# Tuning an antibody Fv against a DUF4258 protein

The target, a DUF4258 domain-containing protein from Desulfonatronovibrionaceae (possibly just one domain): MSPKPVTIIPIARKKLSQRGVDESMVFETIQEPDQLVEGTKGRAVAQRKYFFDDTIYLLRVVYEEEDNQLTVITGYFTSQVSRYWEEQQHED

The starting Fv, heavy and light chains: VH: QVQLVESGGGVVQPGRSLRLSCAASGFTLSDYSMHWVRQAPGKGLEWVAVIRRFPGTKYYADSVKGRFTISRDNSKNTLYLQMNSLRAEDTAVYYCARFSPESEYSVNAFDIWGQGTMVTVSS VL: DIQMTQSPSTLSASVGDRVTITCRASQSIYDLLAWYQQKPGKAPKLLIYKASNLQSGVPLRFSGSGSGTEFTLTISSLQPDDFATYYCQQNLMYTTFGQGTKVEIK

This is the structural model for those sequences.
């Protein structure tokens, strides 16, 4: 099994830049997520905790999974980790 | 003290099987993505396989896909590599390596390696 | 598939020399690059992660730089303990090593 390539579409790249989200962190989060959760409209969210500015932030990467690729729709940091963190997440 | 110790290497004929073990101590194996990396004599490092810390997905190098299986037993804190249909080109030292996904700074690198176990495939 | 090319393949140097090793990726890998040191008969040891961050316990004479497709590892003043083989590694798409650079005593 090979991992699917990840594509960041131009509009997503622009929004990531505007929000100060490094694209490298998007790839890190998809490759090594802390949790995978269901987003709105059938999208998936890979989310990962990062520590900077003496605060734990959650990077949430919203993507669509296709047969041959993952397409990044958007991504953002939030300090409201508990709002989005799923306590019942289990290893498959 | 954090440690990885490989075992199970040996000399086998082509077409045979071996199972490598990698015992972890000082940390919980399932908290980390775990990898096998091999090195043929006098050659460079070659990535072999990963089992992700979450959600446990397994990926393989094309050279071993369909022949090797990575797995772990969390109750024994041990990583495995089942190697079937061995070929001469599989001859190498096999390392297990811990991928560190978390720190106060994002690391994303192999921070802990075992000392390796030698697998020789020859007649 | 991401190819990682190191240069030089072999480098002869004396204690006290400044040593620079280059790693080039076939496509942008952002800063998702690590450097490892390996001595004969031993496992690799992490030196640098995310292109420029020094791993805990690694001497300050080691530094890394670069992003995108070109990266360098620098040893500011080579010591006897630094004669080893050095590997770069990309972590954008599970994971490719460069072919290695052997640093030998001159």
């Amino acid at each position: 099994m090979s991992p699917k390539p990840v594509t960041i579409i131009p509009i997503a790249r622009k929004k990531l830049s505007q929000r100060g989200v490094d694209e490298s962190m998007v790839f890190e989060t998809i490759q090594e997520p802390d949790q995978l959760v269901e987003g709105t409209k059938g999208r998936a969210v890979a989310q990962r905790k990062y520590f900077f500015d003496d605060t734990i932030y959650l990077l949430r990467v919203v993507y669509e999974e296709e047969d041959n690729q993952l397409t990044v729709i958007t991504g953002y940091f939030t300090s409201q980790v508990s709002r989005y963190w799923e306590e019942q997440q289990h290893e498959d | 003290q954090v440690q990885l110790v490989e075992s199970g290497g040996g000399v086998v004929q082509p077409g045979r099987s071996l199972r490598l073990s990698c015992a972890a101590s000082g940390f919980t194996l399932s908290d980390y993505s775990m990898h096998w990396v091999r090195q043929a004599p006098g050659k460079g490092l070659e990535w072999v396989a990963v089992i992700r810390r979450f959600p446990g997905t397994k990926y393989y190098a094309d050279s071993v896909k369909g022949r090797f299986t990575i797995s772990r037993d969390n109750s024994k804190n041990t990583l495995y590599l089942q190697m079937n249909s061995l070929r001469a080109e599989d001859t190498a030292v096999y390392y297990c390596a811990r991928f560190s996904p978390e720190s106060e700074y994002s690391v994303n690198a192999f921070d802990i390696w075992g000392q390796g176990t030698m697998v020789t495939v020859s007649s | 598939d991401i190819q990682m090319t190191q240069s030089p393949s072999t480098l002869s140097a004396s204690v006290g020399d400044r040593v620079t090793i280059t790693c080039r990726a076939s496509q942008s890998i952002y800063d998702l690059l690590a450097w490892y040191q390996q001595k004969p008969g031993k496992a690799p040891k992490l030196l640098i992660y995310k292109a420029s961050n020094l791993q805990s316990g690694v001497p300050l004479r080691f530094s890394g730089s670069g992003s995108g497709t070109e990266f360098t590892l620098t040893i500011s003043s080579l010591q006897p303990d630094d004669f080893a083989t050095y590997y770069c590694q990309q972590n954008l798409m599970y994971t490719t090593f460069g072919q290695g650079t052997k640093v030998e005593i001159k």

The site took in the target's N-terminus, a helical stretch from Glu23 to Gln31, and strand residues Glu32 to Leu36 and Arg48 to Phe51. Numbering is sequential along each chain. Nothing was measured in a lab: every structure and outcome came from prediction.

## CDR-L3 and the Glu32–Leu36 strand

The first mutant, light p.Met93Tyr, replaced a methionine resting on target Pro5. The modelled interface deteriorated. The tyrosine hydrogen-bonded to the target's Pro3 and Lys4 backbone, but light Asn91 and Tyr94 lost hold of target Gln31, perhaps because the loop shifted.

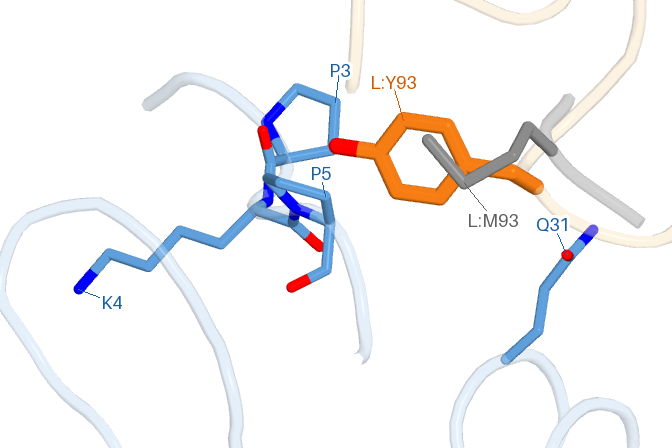
Light p.Met93Tyr near target Pro3 to Pro5 and Gln31, with the old side chain gray, the new orange and the target blue. In every panel, a dashed line is a polar contact in that particular model; the description keeps to bonds found in a majority of the models.

Next, heavy p.Pro55Gly, p.Glu104Lys and p.Asn108Asp came with light p.Leu92Tyr. The old residues touched target Leu36, Phe51, Glu28 and Phe27, respectively. The modelled interface deteriorated sharply, leaving no reliable pose. An aspartate beside target Glu28 could have been repelled, though no change was isolated.

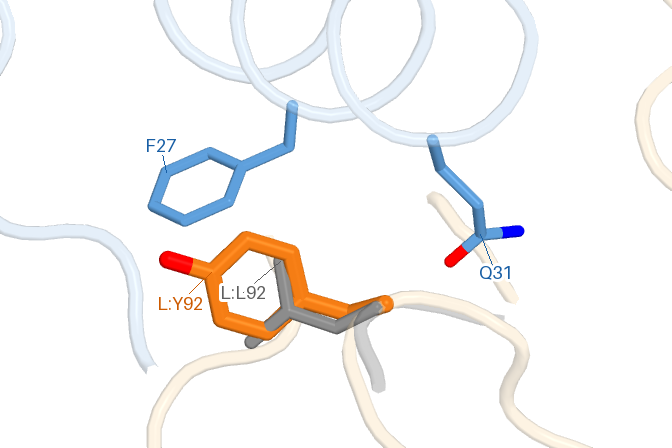
Light p.Leu92Tyr, overlaid on the earlier pose, near target Phe27 and Gln31.

Heavy p.Phe54Leu swapped out a ring lying against target Gln35 and Leu36. The modelled interface held steady. Leucine kept both contacts and reached target Pro33, suggesting that aromaticity was dispensable.

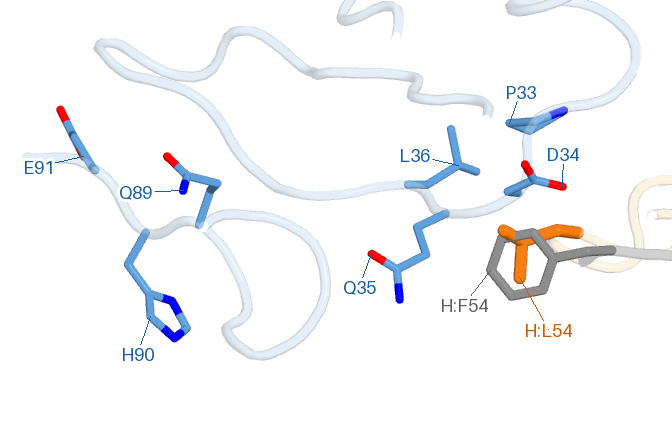
Heavy p.Phe54Leu beside target Pro33 to Leu36.

With heavy p.Phe99Lys, a ring against target Glu32 became a cation. The modelled interface was essentially unchanged, and the starting Fv remained the working design. Lysine made a salt bridge to Glu32 and a hydrogen bond to target Gln31; the cost of desolvating charges may have offset them.

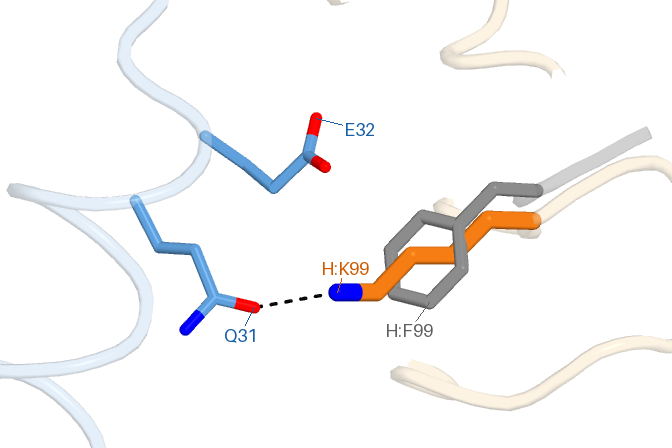
Heavy p.Phe99Lys with target Gln31 and Glu32.

Another mutant combined heavy p.Asp31Glu and p.Phe54Tyr with light p.Met93Tyr and p.Tyr94Thr. Heavy Asp31 had no lasting contact and Phe54 touched target Gln35 and Leu36; light Met93 touched target Pro5, and Tyr94 target Pro3 and Gln31. The modelled interface improved, making this the working design.

Heavy Tyr54 added contact with target Asp34 and a hydrogen bond to the Leu36 backbone, while heavy Glu31 stayed free. Light Tyr93 kept target Pro5, and Thr94 kept only Pro3. Heavy Arg52 traded backbone bonds for target Gln31's side chain and a salt bridge with Glu32. The smaller light residue 94 may have accommodated Tyr93, which had hurt alone, but credit belonged to the set.

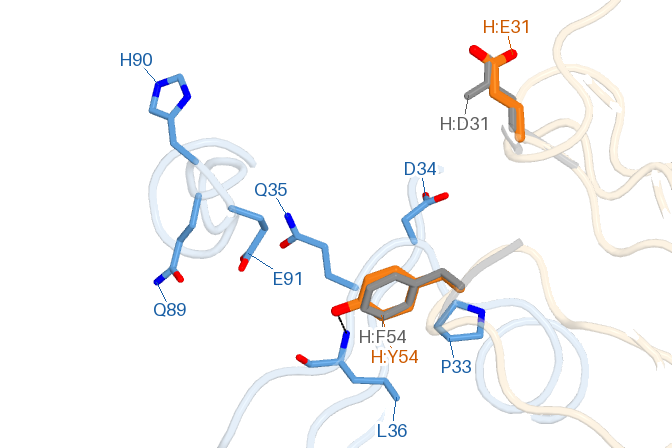
Heavy p.Phe54Tyr and p.Asp31Glu, with target Pro33 to Leu36.

## The target's N-terminus and charged patches

Heavy p.Tyr59Arg replaced the ring covering target Met1, Ser2 and Pro3. The modelled interface deteriorated badly, and no dependable pose emerged. A flexible, charged arginine was probably a poor substitute for that flat packing surface.

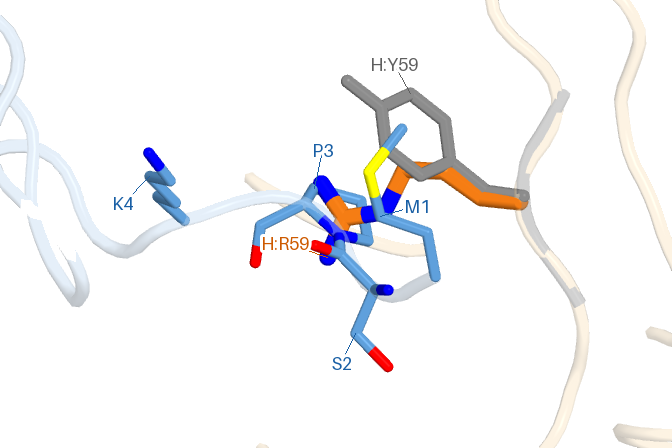
Heavy p.Tyr59Arg, overlaid on the earlier pose, near target Met1 to Lys4.

Heavy Ser103 only grazed target Lys49 and Tyr50 before p.Ser103Asp. A steep deterioration of the modelled interface followed, with no trustworthy placement. The contacts did not explain it, since the nearby lysine might have welcomed an acid.

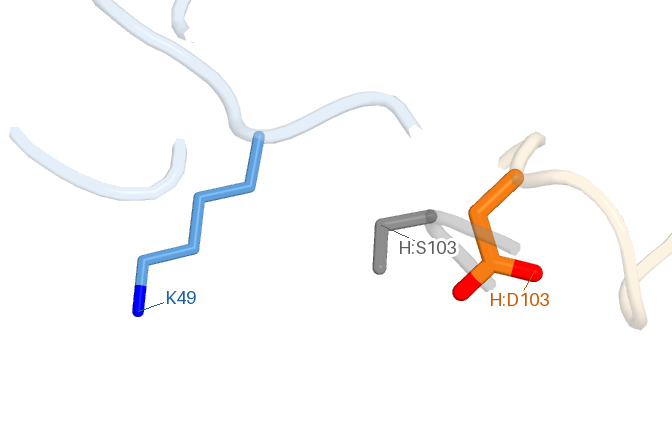
Heavy p.Ser103Asp, overlaid on the earlier pose, near target Lys49.

Heavy p.Ser33Asp altered a hydrogen-bond partner of target Glu32. The modelled interface deteriorated severely and the pose became uncertain. Replacing a hydroxyl donor with a carboxylate likely set two negative charges against each other.

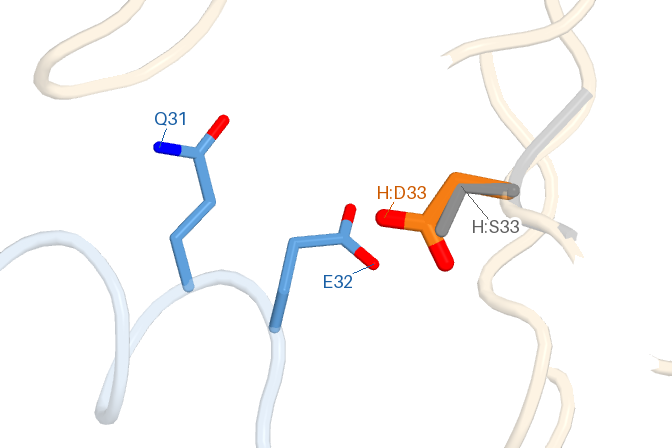
Heavy p.Ser33Asp, overlaid on the earlier pose, near target Gln31 and Glu32.

Heavy p.Arg53Tyr and p.Thr57Ser were then tried with light p.Tyr93Asn. Heavy Arg53 formed salt bridges with target Glu32 and Asp34, heavy Thr57 had no stable partner, and light Tyr93 touched target Pro5. The modelled interface deteriorated greatly, without a credible pose. Losing the salt bridges was a plausible cause, though not separately tested.

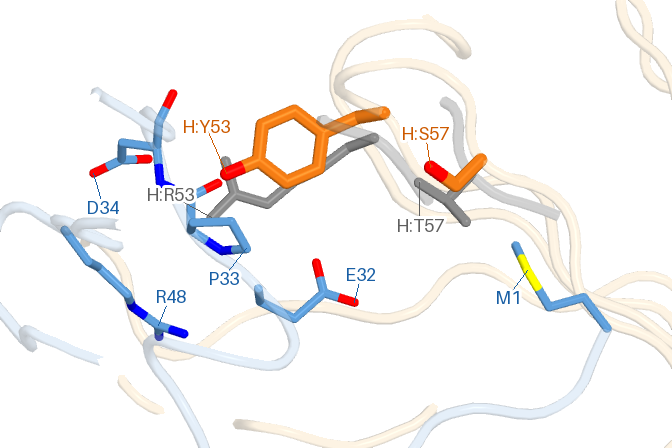
Heavy p.Arg53Tyr and p.Thr57Ser, overlaid on the earlier pose, with target Glu32 to Asp34 and Arg48.

## CDR-H3 and the surrounding loops

Heavy p.Phe110Leu changed a residue with no persistent target contact. The modelled interface improved, and this became the working design. Leucine made no lasting contact either, but heavy Ser103 gained a backbone hydrogen bond with target Phe51, and light Tyr93 reached target Pro3 and the Val6 backbone. Bonds from heavy Tyr54 to target Leu36 and light Leu92 to target Gln31 disappeared. The benefit was presumably indirect, through loop positioning.

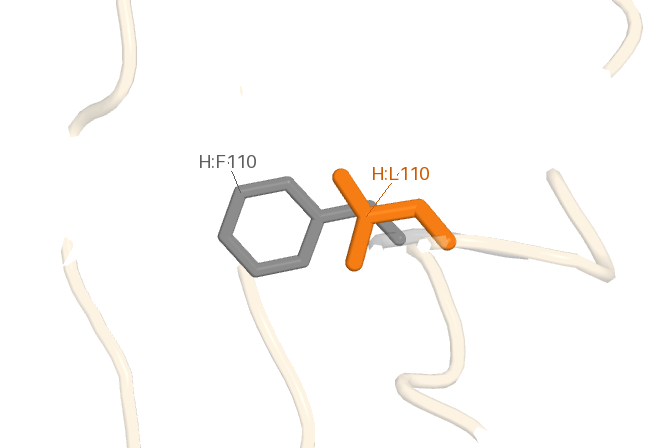
Heavy p.Phe110Leu, with no target residue close enough to draw.

Its neighbor, also without a steady partner, underwent heavy p.Ala109Gly. This left the modelled interface about level and was not kept. Glycine gained no contacts, and the methyl group apparently mattered little.

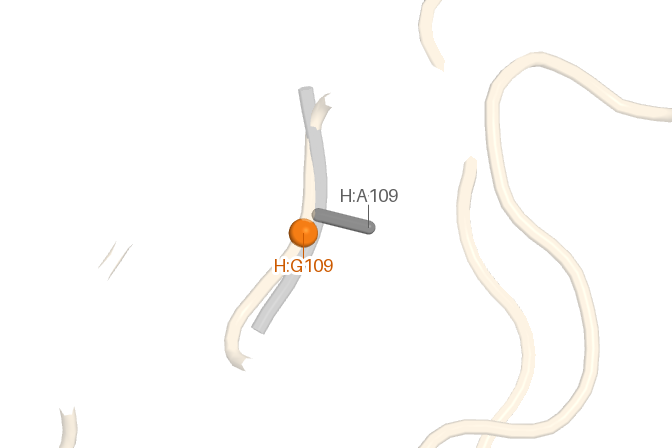
Heavy p.Ala109Gly, with no target residue within drawing range.

Heavy p.Tyr32Lys and p.Tyr54His were combined with light p.Tyr30Ser. Heavy Tyr32 lacked a regular contact, heavy Tyr54 lay along target Asp34 to Leu36, and light Tyr30 hydrogen-bonded to target Glu23 while covering Ser24 and Phe27. The modelled interface deteriorated drastically, with no convincing pose. Serine probably could not cover that helical surface, although any of the changes could have contributed.

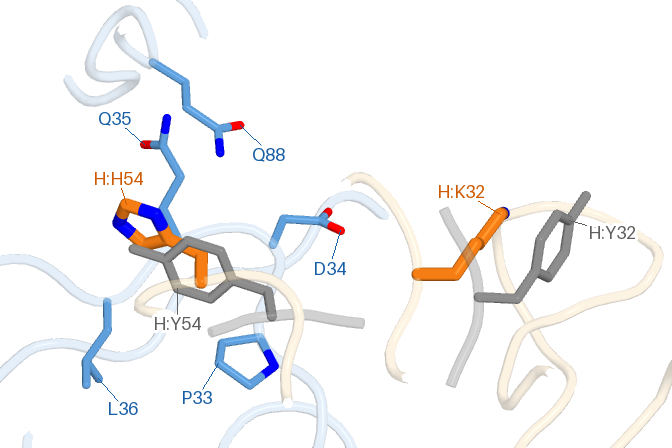
Heavy p.Tyr54His and p.Tyr32Lys, with target Pro33 to Leu36.

Heavy p.Glu104Gln, light p.Lys50Asn and light p.Leu92Gln replaced, respectively, a contact with target Phe51, a salt bridge to Glu28 and packing against Phe27. Deterioration of the modelled interface was large, and the Fv could not be placed reliably. Losing both charge pairing and hydrophobic contact on the helix may have been responsible.

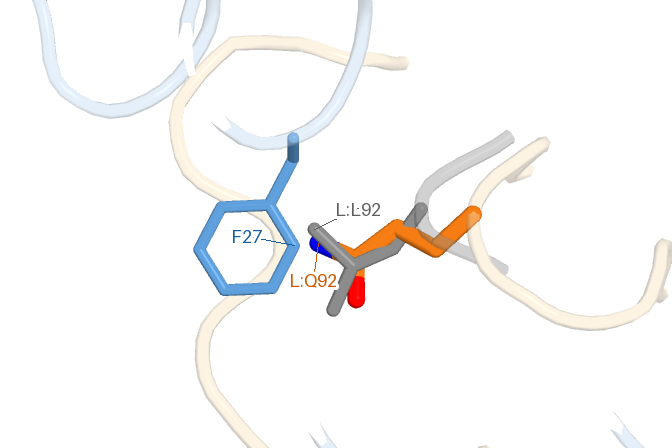
Light p.Leu92Gln, overlaid on the earlier pose, near target Phe27.

Heavy p.Arg53Val came with light p.Tyr30Val and p.Thr94Tyr. The old residues engaged target Glu32 and Asp34, the Glu23–Phe27 patch, and Pro3, respectively. The modelled interface deteriorated steeply, leaving the pose unresolved. Valine could supply neither arginine's charge nor tyrosine's hydroxyl, and the restored light Tyr94 might have crowded Tyr93.

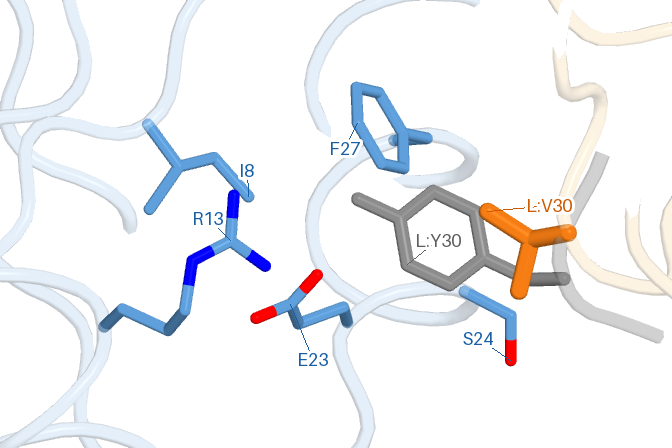
Light p.Tyr30Val near target Glu23, Ser24 and Phe27.

Heavy p.Tyr54His was also tried alone, replacing the ring along target Asp34 to Leu36. The modelled interface deteriorated. Histidine retained Gln35 and Leu36 but lost Asp34. Since leucine had matched phenylalanine earlier, histidine's greater polarity seemed a likelier problem than its size.

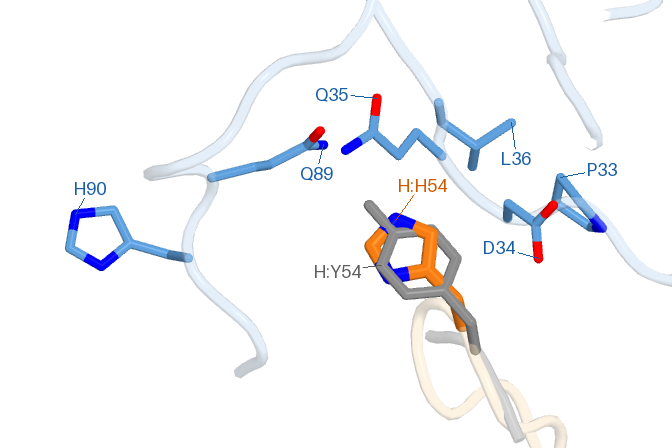
Heavy p.Tyr54His beside target Pro33 to Leu36.

Heavy p.Phe99Lys, p.Glu102Pro and p.Ala109Gly were made together; only Phe99 had a steady contact, with target Glu32. The modelled interface improved, and all three were kept. Heavy Lys99 formed a salt bridge to Glu32 as heavy Arg53 lost its own, Pro102 brushed target Asp34 and Arg48, and Gly109 remained free. Heavy Tyr54 regained its Leu36 bond, while heavy Pro101 and Ser103 lost their backbone bonds.

Proline may have stiffened the loop or removed an acid near target Asp34. The other two changes had been neutral singly, but proline was never tested alone, so they could have cooperated.

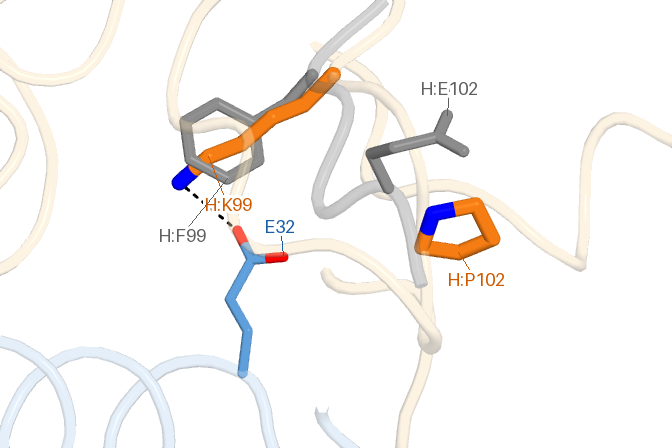
Heavy p.Phe99Lys and p.Glu102Pro, with target Glu32.

## The whole interface

That last mutant was the best overall, with a confidently modelled interface greatly improved over the start: VH: QVQLVESGGGVVQPGRSLRLSCAASGFTLSEYSMHWVRQAPGKGLEWVAVIRRYPGTKYYADSVKGRFTISRDNSKNTLYLQMNSLRAEDTAVYYCARKSPPSEYSVNGLDIWGQGTMVTVSS VL: DIQMTQSPSTLSASVGDRVTITCRASQSIYDLLAWYQQKPGKAPKLLIYKASNLQSGVPLRFSGSGSGTEFTLTISSLQPDDFATYYCQQNLYTTTFGQGTKVEIK

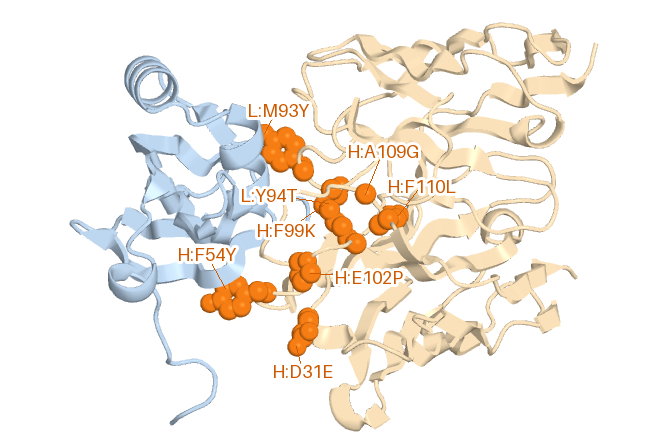
The final complex, target pale blue and binder pale orange, with changed side chains as orange spheres.

The predictions favored donors and positive charges facing the target's acids: heavy Ser33, Arg52 and Lys99 at Glu32, heavy Arg53 at Asp34, and light Lys50 with heavy Ser106 and Asn108 at Glu28. They also favored broad packing surfaces: heavy Tyr59 on the N-terminus, a largely nonpolar heavy residue 54 on Gln35 and Leu36, and light Tyr30 and Leu92 around Phe27. Support for several of these came only from contacts or combined changes.

Light Tyr93 was favored only in a set including Thr94, and leucine beat phenylalanine at heavy 110 without touching the target. The predictions argued against aspartate at heavy 33 or 103, arginine at heavy 59, histidine at heavy 54, and combinations that stripped away salt bridges or the packing on the helix.